Substitutions in a nanobody against a HicA family toxin

The target is a HicA family toxin from a type II toxin-antitoxin system of Acidobacteriota. The site spans strands, adjoining loops and a helix, mixing hydrophobic side chains with basic ones. All structures and binding effects here are computed predictions, and none has been measured.

Target sequence: MSQWPATKARLVKKALFSIGWKKLRQEGTSHMILQHPKHGLYVWAFHDSVEIGPRMMKRIADKTGLTPEDL

Starting nanobody: QVQLVESGGGLVQAGDSLRLSCAASGRTFILLAMAWFRQAPGKEREFVAAIILVLDRTYYADSVRGRFTISKDNAKNTVNLRMNSLKSEDTAIYYCAAVDAINPARISRLSAYDYWGQGTQVTVSS

Modelled complex:
């Protein structure tokens, strides 16, 4: 699937963990730093209830290695 | 969403020191890495130095290692480049860059950075 659906942030976060991202550090209540052995570092700053639109989903995928099949 | 503004450039003599600053504003909490690149007349933009903010880990181009120091000032959301022992070959426009996701293996690539400042001129006369 080449199209990214609008997706709840909690589900995207769960998918990121499922493909090997791990929490490196929690930065207060606003965001956390994620780390992946292949993909590096990424800031996760979405509240779980936020719905992430298709354009932002593509940007996340490009930075994290997430694919539509991982959702 | 993030704006970067460079300052501190100018005309100096070979052997002098100069400090550049890059002030970040906007959603600055998302930034994981900041870097300096430079572009001399007739050349491609090249990597100078970078810092992974959350790790305090620094990286330098070979041409500046030992002479330049990148550092952060968390209180001001600012990254500085202290340039010592300046040479005429350091003459360039210096650009600040930043990004909210970084693979350290790609720290020196232009394509690793999403946010860019407008640049500040450094001219080193002999």
């Amino acid at each position: 699937m080449s199209q990214w659906p609008a997706t709840k942030a909690r589900l995207v976060k769960k998918a990121l963990f499922s493909i090997g991202w791990k929490k490196l550090r929690q930065e207060g209540t606003s965001h956390m730093i994620l780390q992946h052995p292949k993909h590096g570092l990424y800031v996760w700053a979405f509240h779980d209830s936020v719905e992430i639109g298709p354009r932002m989903m593509k940007r996340i995928a490009d930075k994290t290695g997430l694919t539509p099949e991982d959702l | 969403q993030v704006q970067l503004v460079e300052s501190g450039g100018g005309l100096v003599q070979a052997g002098d020191s100069l400090r550049l600053s890059c002030a970040a504003s906007g959603r600055t909490f998302i930034l994981l890495a900041m870097a300096w690149f430079r572009q001399a007349p007739g050349k491609e933009r090249e990597f100078v130095a970078a810092i992974i903010l959350v790790l305090d880990r620094t990286y330098y181009a070979d041409s500046v290692r030992g002479r330049f120091t990148i550092s952060k000032d968390n209180a001001k959301n600012t990254v500085n480049l202290r340039m010592n022992s300046l040479k005429s070959e350091d003459t360039a426009i210096y650009y600040c860059a930043a990004v909210d996701a970084i693979n350290p293996a790609r720290i020196s690539r232009l394509s690793a950075y999403d946010y860019w400042g407008q640049g500040t001129q450094v001219t080193v006369s002999s």

Numbering is sequential along each chain, without an antibody scheme. Substitutions are always in the binder. Each design is compared with the working design, the best so far, and its substitutions are carried forward only where stated.

1. Binder F29, in CDR1, rests against target H31. D100, in CDR3, makes a backbone hydrogen bond with target V43 and a salt bridge with R59. Is binding lower or higher after F29W/D100E? Prediction: Lower. The complex cannot be modelled reliably. Both side chains grow, so either might crowd the interface.

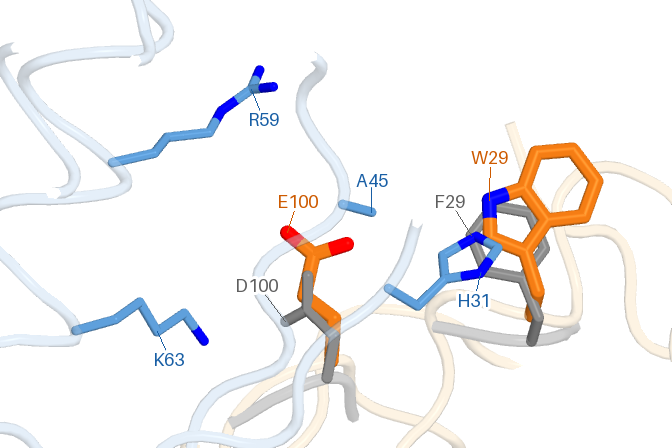
F29W/D100E near target H31, A45, R59 and K63, with old side chains gray, new ones orange and target residues blue. Dashes in these pictures mark polar contacts in a single prediction; the text counts only contacts that most of the models share.

2. L55, in CDR2, touches target L41, while D100 bonds to target V43 and R59. Is binding gained or reduced with L55F/D100N? Prediction: Gained. F55 reaches target L24 as well as L41, and N100 keeps the backbone bond but gives up the salt bridge. Wider hydrophobic coverage may help, though neither substitution is tested alone. This becomes the working design.

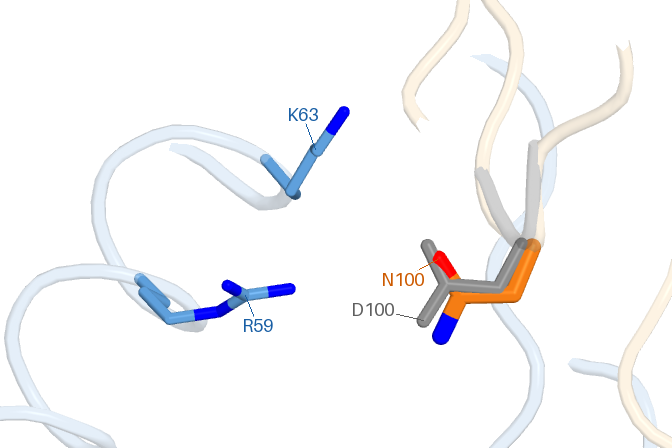
D100N beside target R59 and K63.

3. In CDR3, N100 pairs with the backbone of target V43, and D114 forms a salt bridge with K63. Does the N100L/D114Y variant lose affinity? Prediction: Yes, much affinity is lost. No dependable binding arrangement emerges. Removing small polar groups near a basic patch could be responsible.

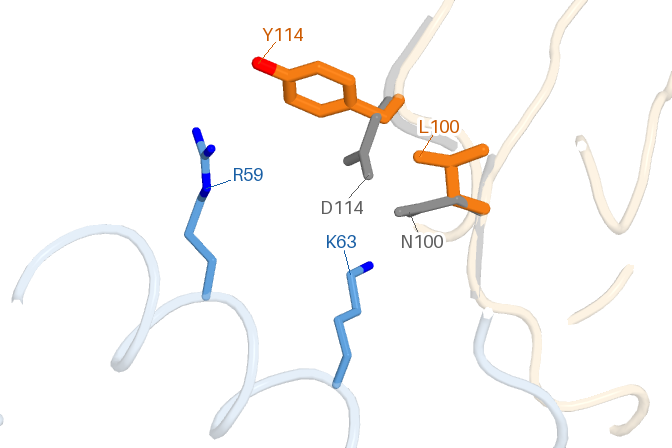
N100L/D114Y with target R59 and K63.

4. I30, in CDR1, lies against target V43. What is the net effect of I30W on binding? Prediction: A net loss. W30 still meets V43, and binder V54 picks up target R25. These contacts do not explain the decline.

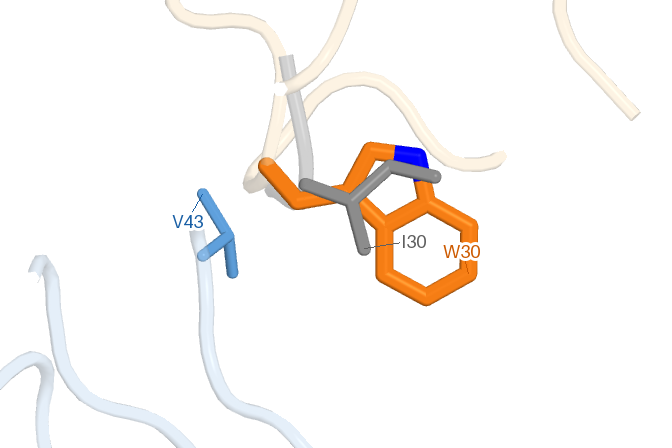
I30W next to target V43.

5. F29 and I30 contact target H31 and V43, respectively. Is binding lower or higher after F29S/I30W? Prediction: Lower. The binder's placement becomes uncertain. I30W is already unfavorable alone, so the effect of serine remains unclear.

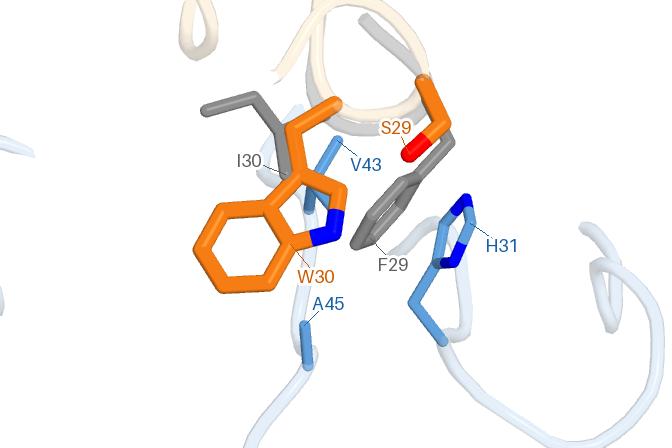
F29S/I30W near target H31, V43 and A45.

6. The ring of F29 leans on target H31. Is binding gained or reduced with F29D alone? Prediction: Reduced. D29 hydrogen-bonds to H31, but this apparently does not replace the ring contact, perhaps because a carboxylate is costly to take out of water.

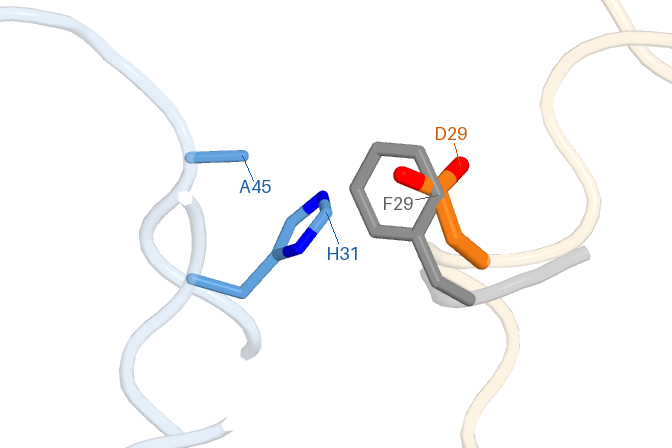
F29D beside target H31 and A45.

7. F29 meets target H31, and I52, in CDR2, only grazes target L41. Does the F29R/I52V variant lose affinity? Prediction: Yes, affinity is lost. R29 finds no lasting partner, while V52 remains marginal to L41. The missing ring contact is a plausible cause, although it is not isolated here.

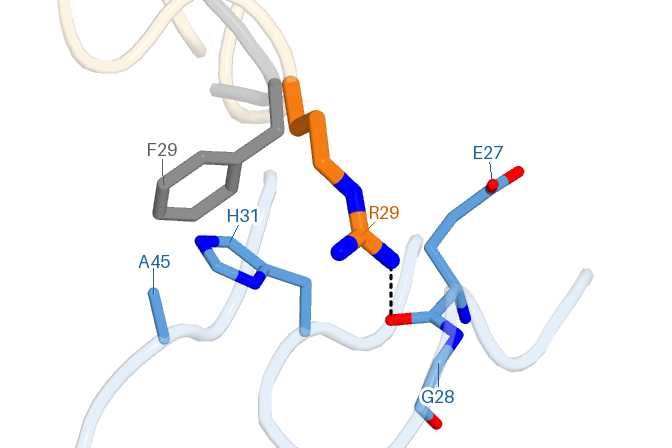
F29R with target E27, G28, H31 and A45.

8. F55 covers target L24 and L41, and P104, in CDR3, brushes target G40. What is the net effect of F55V/P104W on binding? Prediction: A large net loss. The model gives no trustworthy complex. Valine may be too short to span the leucines, or replacing proline with a bulky ring may disturb CDR3.

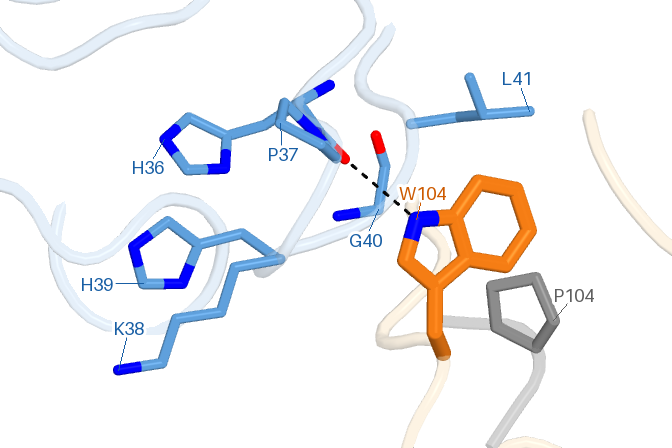
P104W beside the target segment from H36 to L41.

9. I30 touches target V43. I102, in CDR3, meets target L41 through both packing and a backbone hydrogen bond. Is binding lower or higher after I30S/I102L? Prediction: Lower. S30 only skims V43 and A45, and L102 retains just the backbone bond. Binder L32 loses target I33 and Y42, while binder F29 and V54 gain backbone hydrogen bonds with target H31 and R25. The interface seems to shift, with neither substitution clearly responsible.

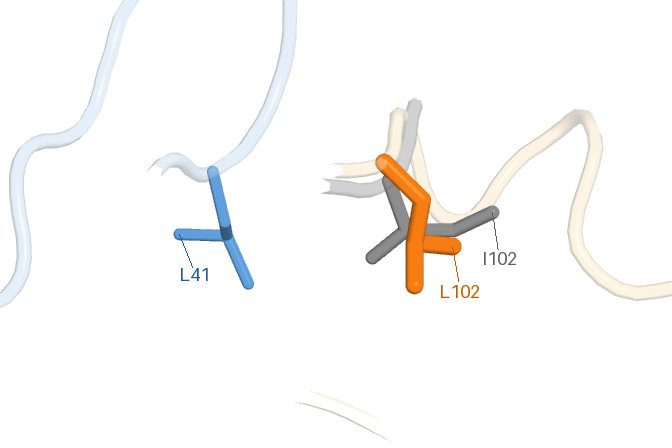
I102L next to target L41.

10. V54, in CDR2, sits against target I33. Is binding gained or reduced with V54Y? Prediction: Neither; it is about the same. Y54 contacts target E27 and I33, hydrogen-bonds to H31 and makes a backbone bond with R25. Binder I52 and F55 gain target L41 and I33, respectively, but I30 leaves target V43. The gains may be offset by rearrangement, and valine stays.

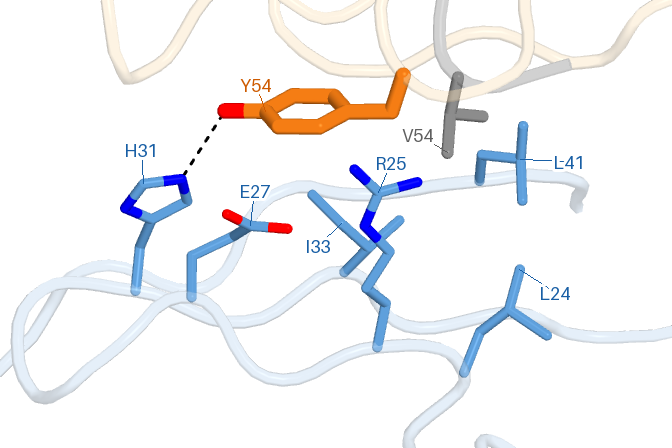
V54Y among target R25, E27, H31 and I33.

11. V54 touches target I33, while I102 lies on target L41 and bonds to its backbone. Does the V54I/I102M variant lose affinity? Prediction: No, it gains affinity. I54 stays on I33, and M102 keeps the backbone bond without the packing. Isoleucine may fill the space better, but the contacts offer no clear explanation or division of credit. Both substitutions enter the working design.

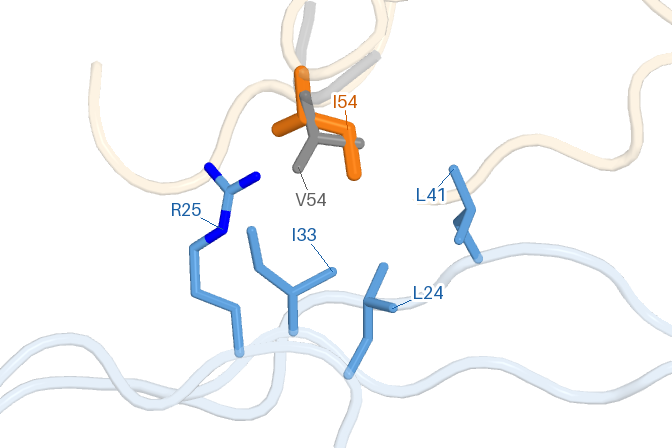
V54I near target L24, R25, I33 and L41.

12. N100 holds target V43 backbone to backbone. What is the net effect of N100L alone on binding? Prediction: A large net loss. No reliable complex forms in the model, even with binder D114 intact. Leucine is close to asparagine in size, so polarity or shape probably matters here, and this substitution could suffice to explain design 3.

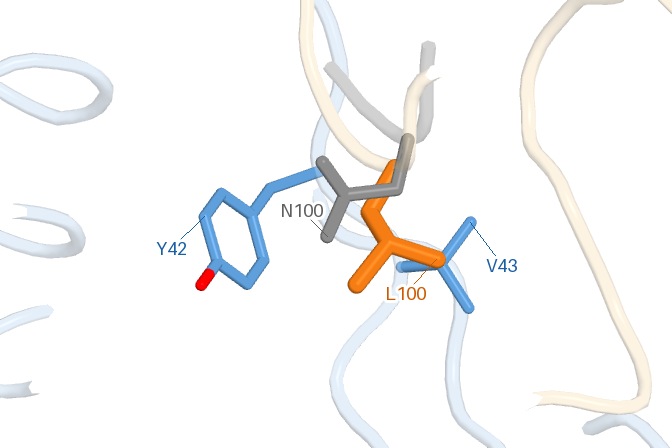
N100L beside target Y42 and V43.

13. A101, in CDR3, nestles against target Y42 and K63. Is binding lower or higher after A101M? Prediction: Much lower. M101 keeps those partners and adds target R59, but binder I30 loses target V43, and binder L32 loses target I33 and Y42. The longer side chain may prop CDR1 away from the target.

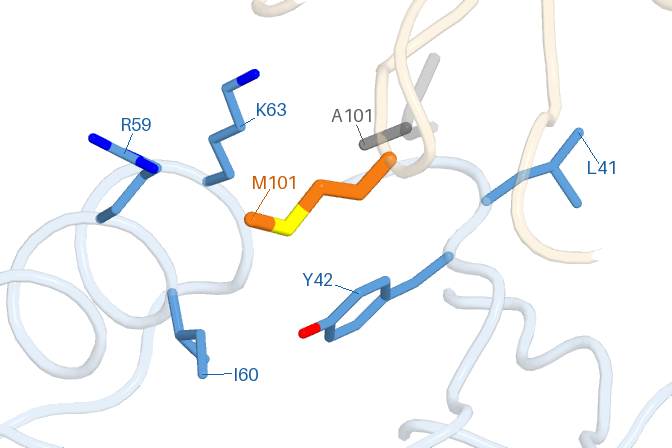
A101M among target Y42, R59, I60 and K63.

14. I52 scarcely reaches target L41. Is binding gained or reduced with I52W? Prediction: Reduced. W52 now presses on L41, and binder A101 gains a backbone hydrogen bond with target K63. However, binder I30 and L32 lose the same contacts as in design 13, again suggesting that bulk in one place displaces CDR1.

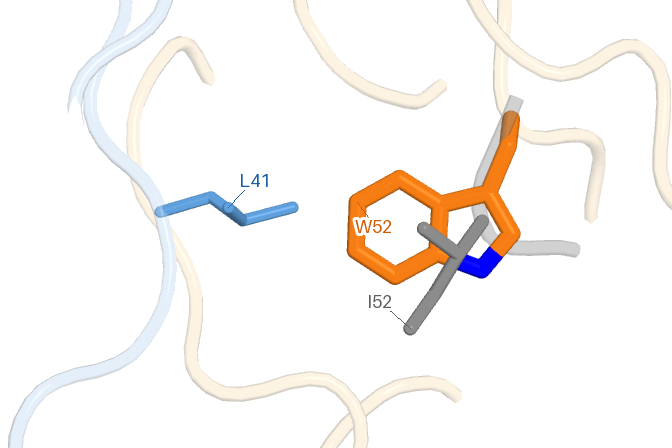
I52W next to target L41.

15. I30 contacts target V43, and D114 pairs with target K63. Does the I30F/D114T variant lose affinity? Prediction: Yes, a great deal is lost. The binder cannot be placed with confidence. The ring may fit poorly, as tryptophan at 30 may, and threonine cannot form the salt bridge; either could contribute.

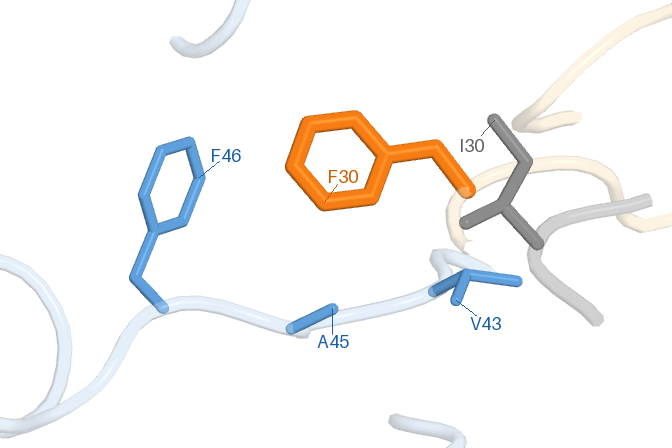
I30F near target V43, A45 and F46.

16. L32, in CDR1, contacts target I33, L41, Y42 and V43, while D114 pairs with target K63. What is the net effect of L32F/D114S on binding? Prediction: A large net loss. The model yields no convincing arrangement. Crowding at 32 and the lost charge at 114 are both possible causes.

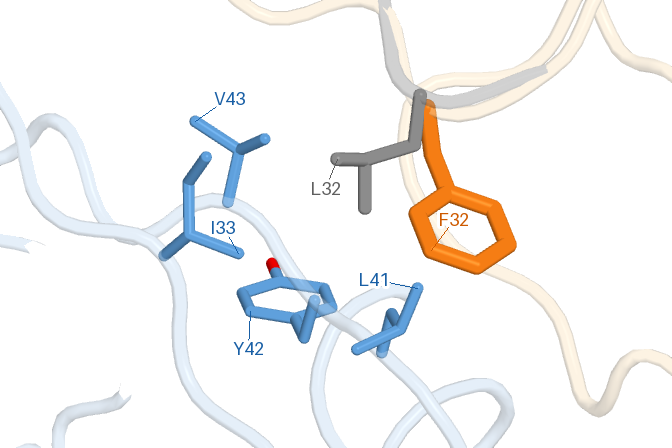
L32F overlaid on the working design's pose, with target I33, L41, Y42 and V43.

17. N100 bonds to the backbone of target V43, and A101 touches target Y42 and K63. Is binding lower or higher after N100I/A101W? Prediction: Much lower. The complex is left poorly defined. This agrees with designs 12 and 13, which suggest that a hydrophobic residue at 100 and bulk at 101 are each unfavorable.

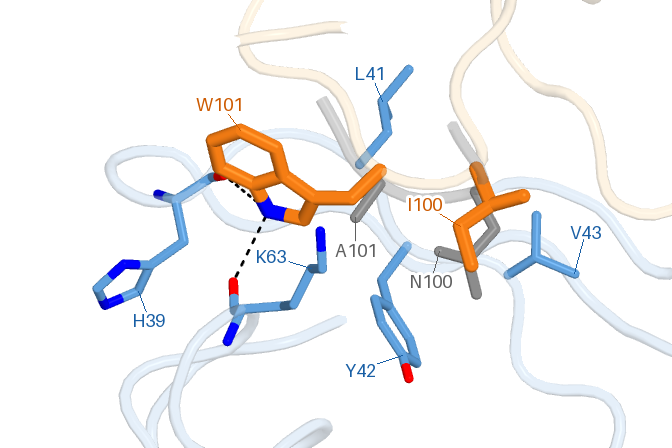
N100I/A101W near target H39, L41, Y42, V43 and K63.

18. L32 lies across target I33, L41, Y42 and V43. Is binding gained or reduced with L32A? Prediction: Gained, by a wide margin. A32 only brushes V43, and binder I30 loses that residue. Binder N100, however, now lies against target Y42 and hydrogen-bonds to Y42 and K63. Removing bulk plausibly lets CDR3 seat more closely, so leucine may have been an obstacle despite its contacts. The substitution is kept.

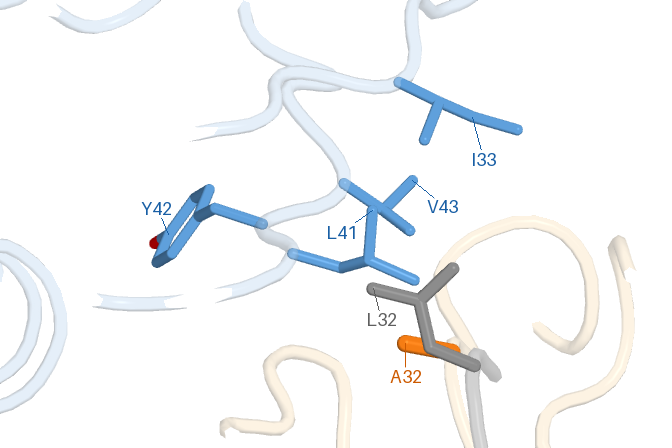
L32A facing target I33, L41, Y42 and V43.

Design 18 is the best overall. It carries L32A/V54I/L55F/D100N/I102M, has a confidently modelled interface and is predicted to bind far better than the start.

Final sequence: QVQLVESGGGLVQAGDSLRLSCAASGRTFILAAMAWFRQAPGKEREFVAAIILIFDRTYYADSVRGRFTISKDNAKNTVNLRMNSLKSEDTAIYYCAAVNAMNPARISRLSAYDYWGQGTQVTVSS

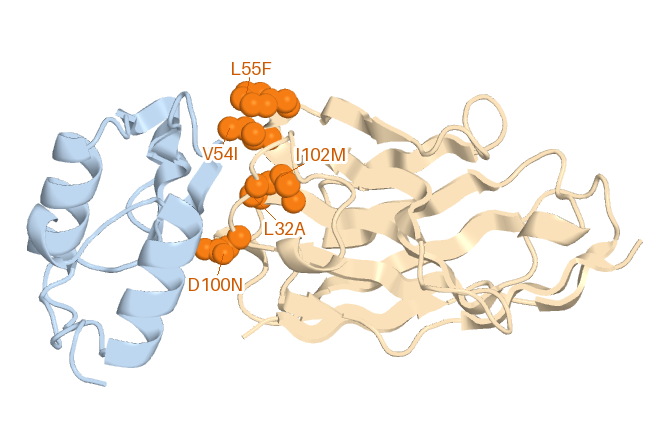
The whole final complex, with the target pale blue, the binder pale orange and side chains that differ from the start as orange spheres.

For this target, the predictions favor a CDR3 that runs closely along the strand, with the backbones of binder N100 and M102 bonded to target V43 and L41. Position 100 suits a compact polar side chain that can reach target Y42 and K63, and 101 suits alanine. Binder N103 bonds to the backbone of target K38 and touches H39, though it is never varied. Binder D114 pairs with target R59 and K63 and seems worth keeping, but it is only ever replaced alongside another substitution.

Around that core, the predictions favor a small residue at binder position 32, phenylalanine at 29 against target H31, isoleucine at 54 against target R25 and I33, and phenylalanine at 55 over target L24 and L41. Support for the choices at 54, 55 and 102 comes from paired substitutions. The models argue against hydrophobic residues at 100, aspartate at 29, and added bulk at 30, 52 or 101. Here, how the loops fit together appears to matter more than how much any one side chain touches.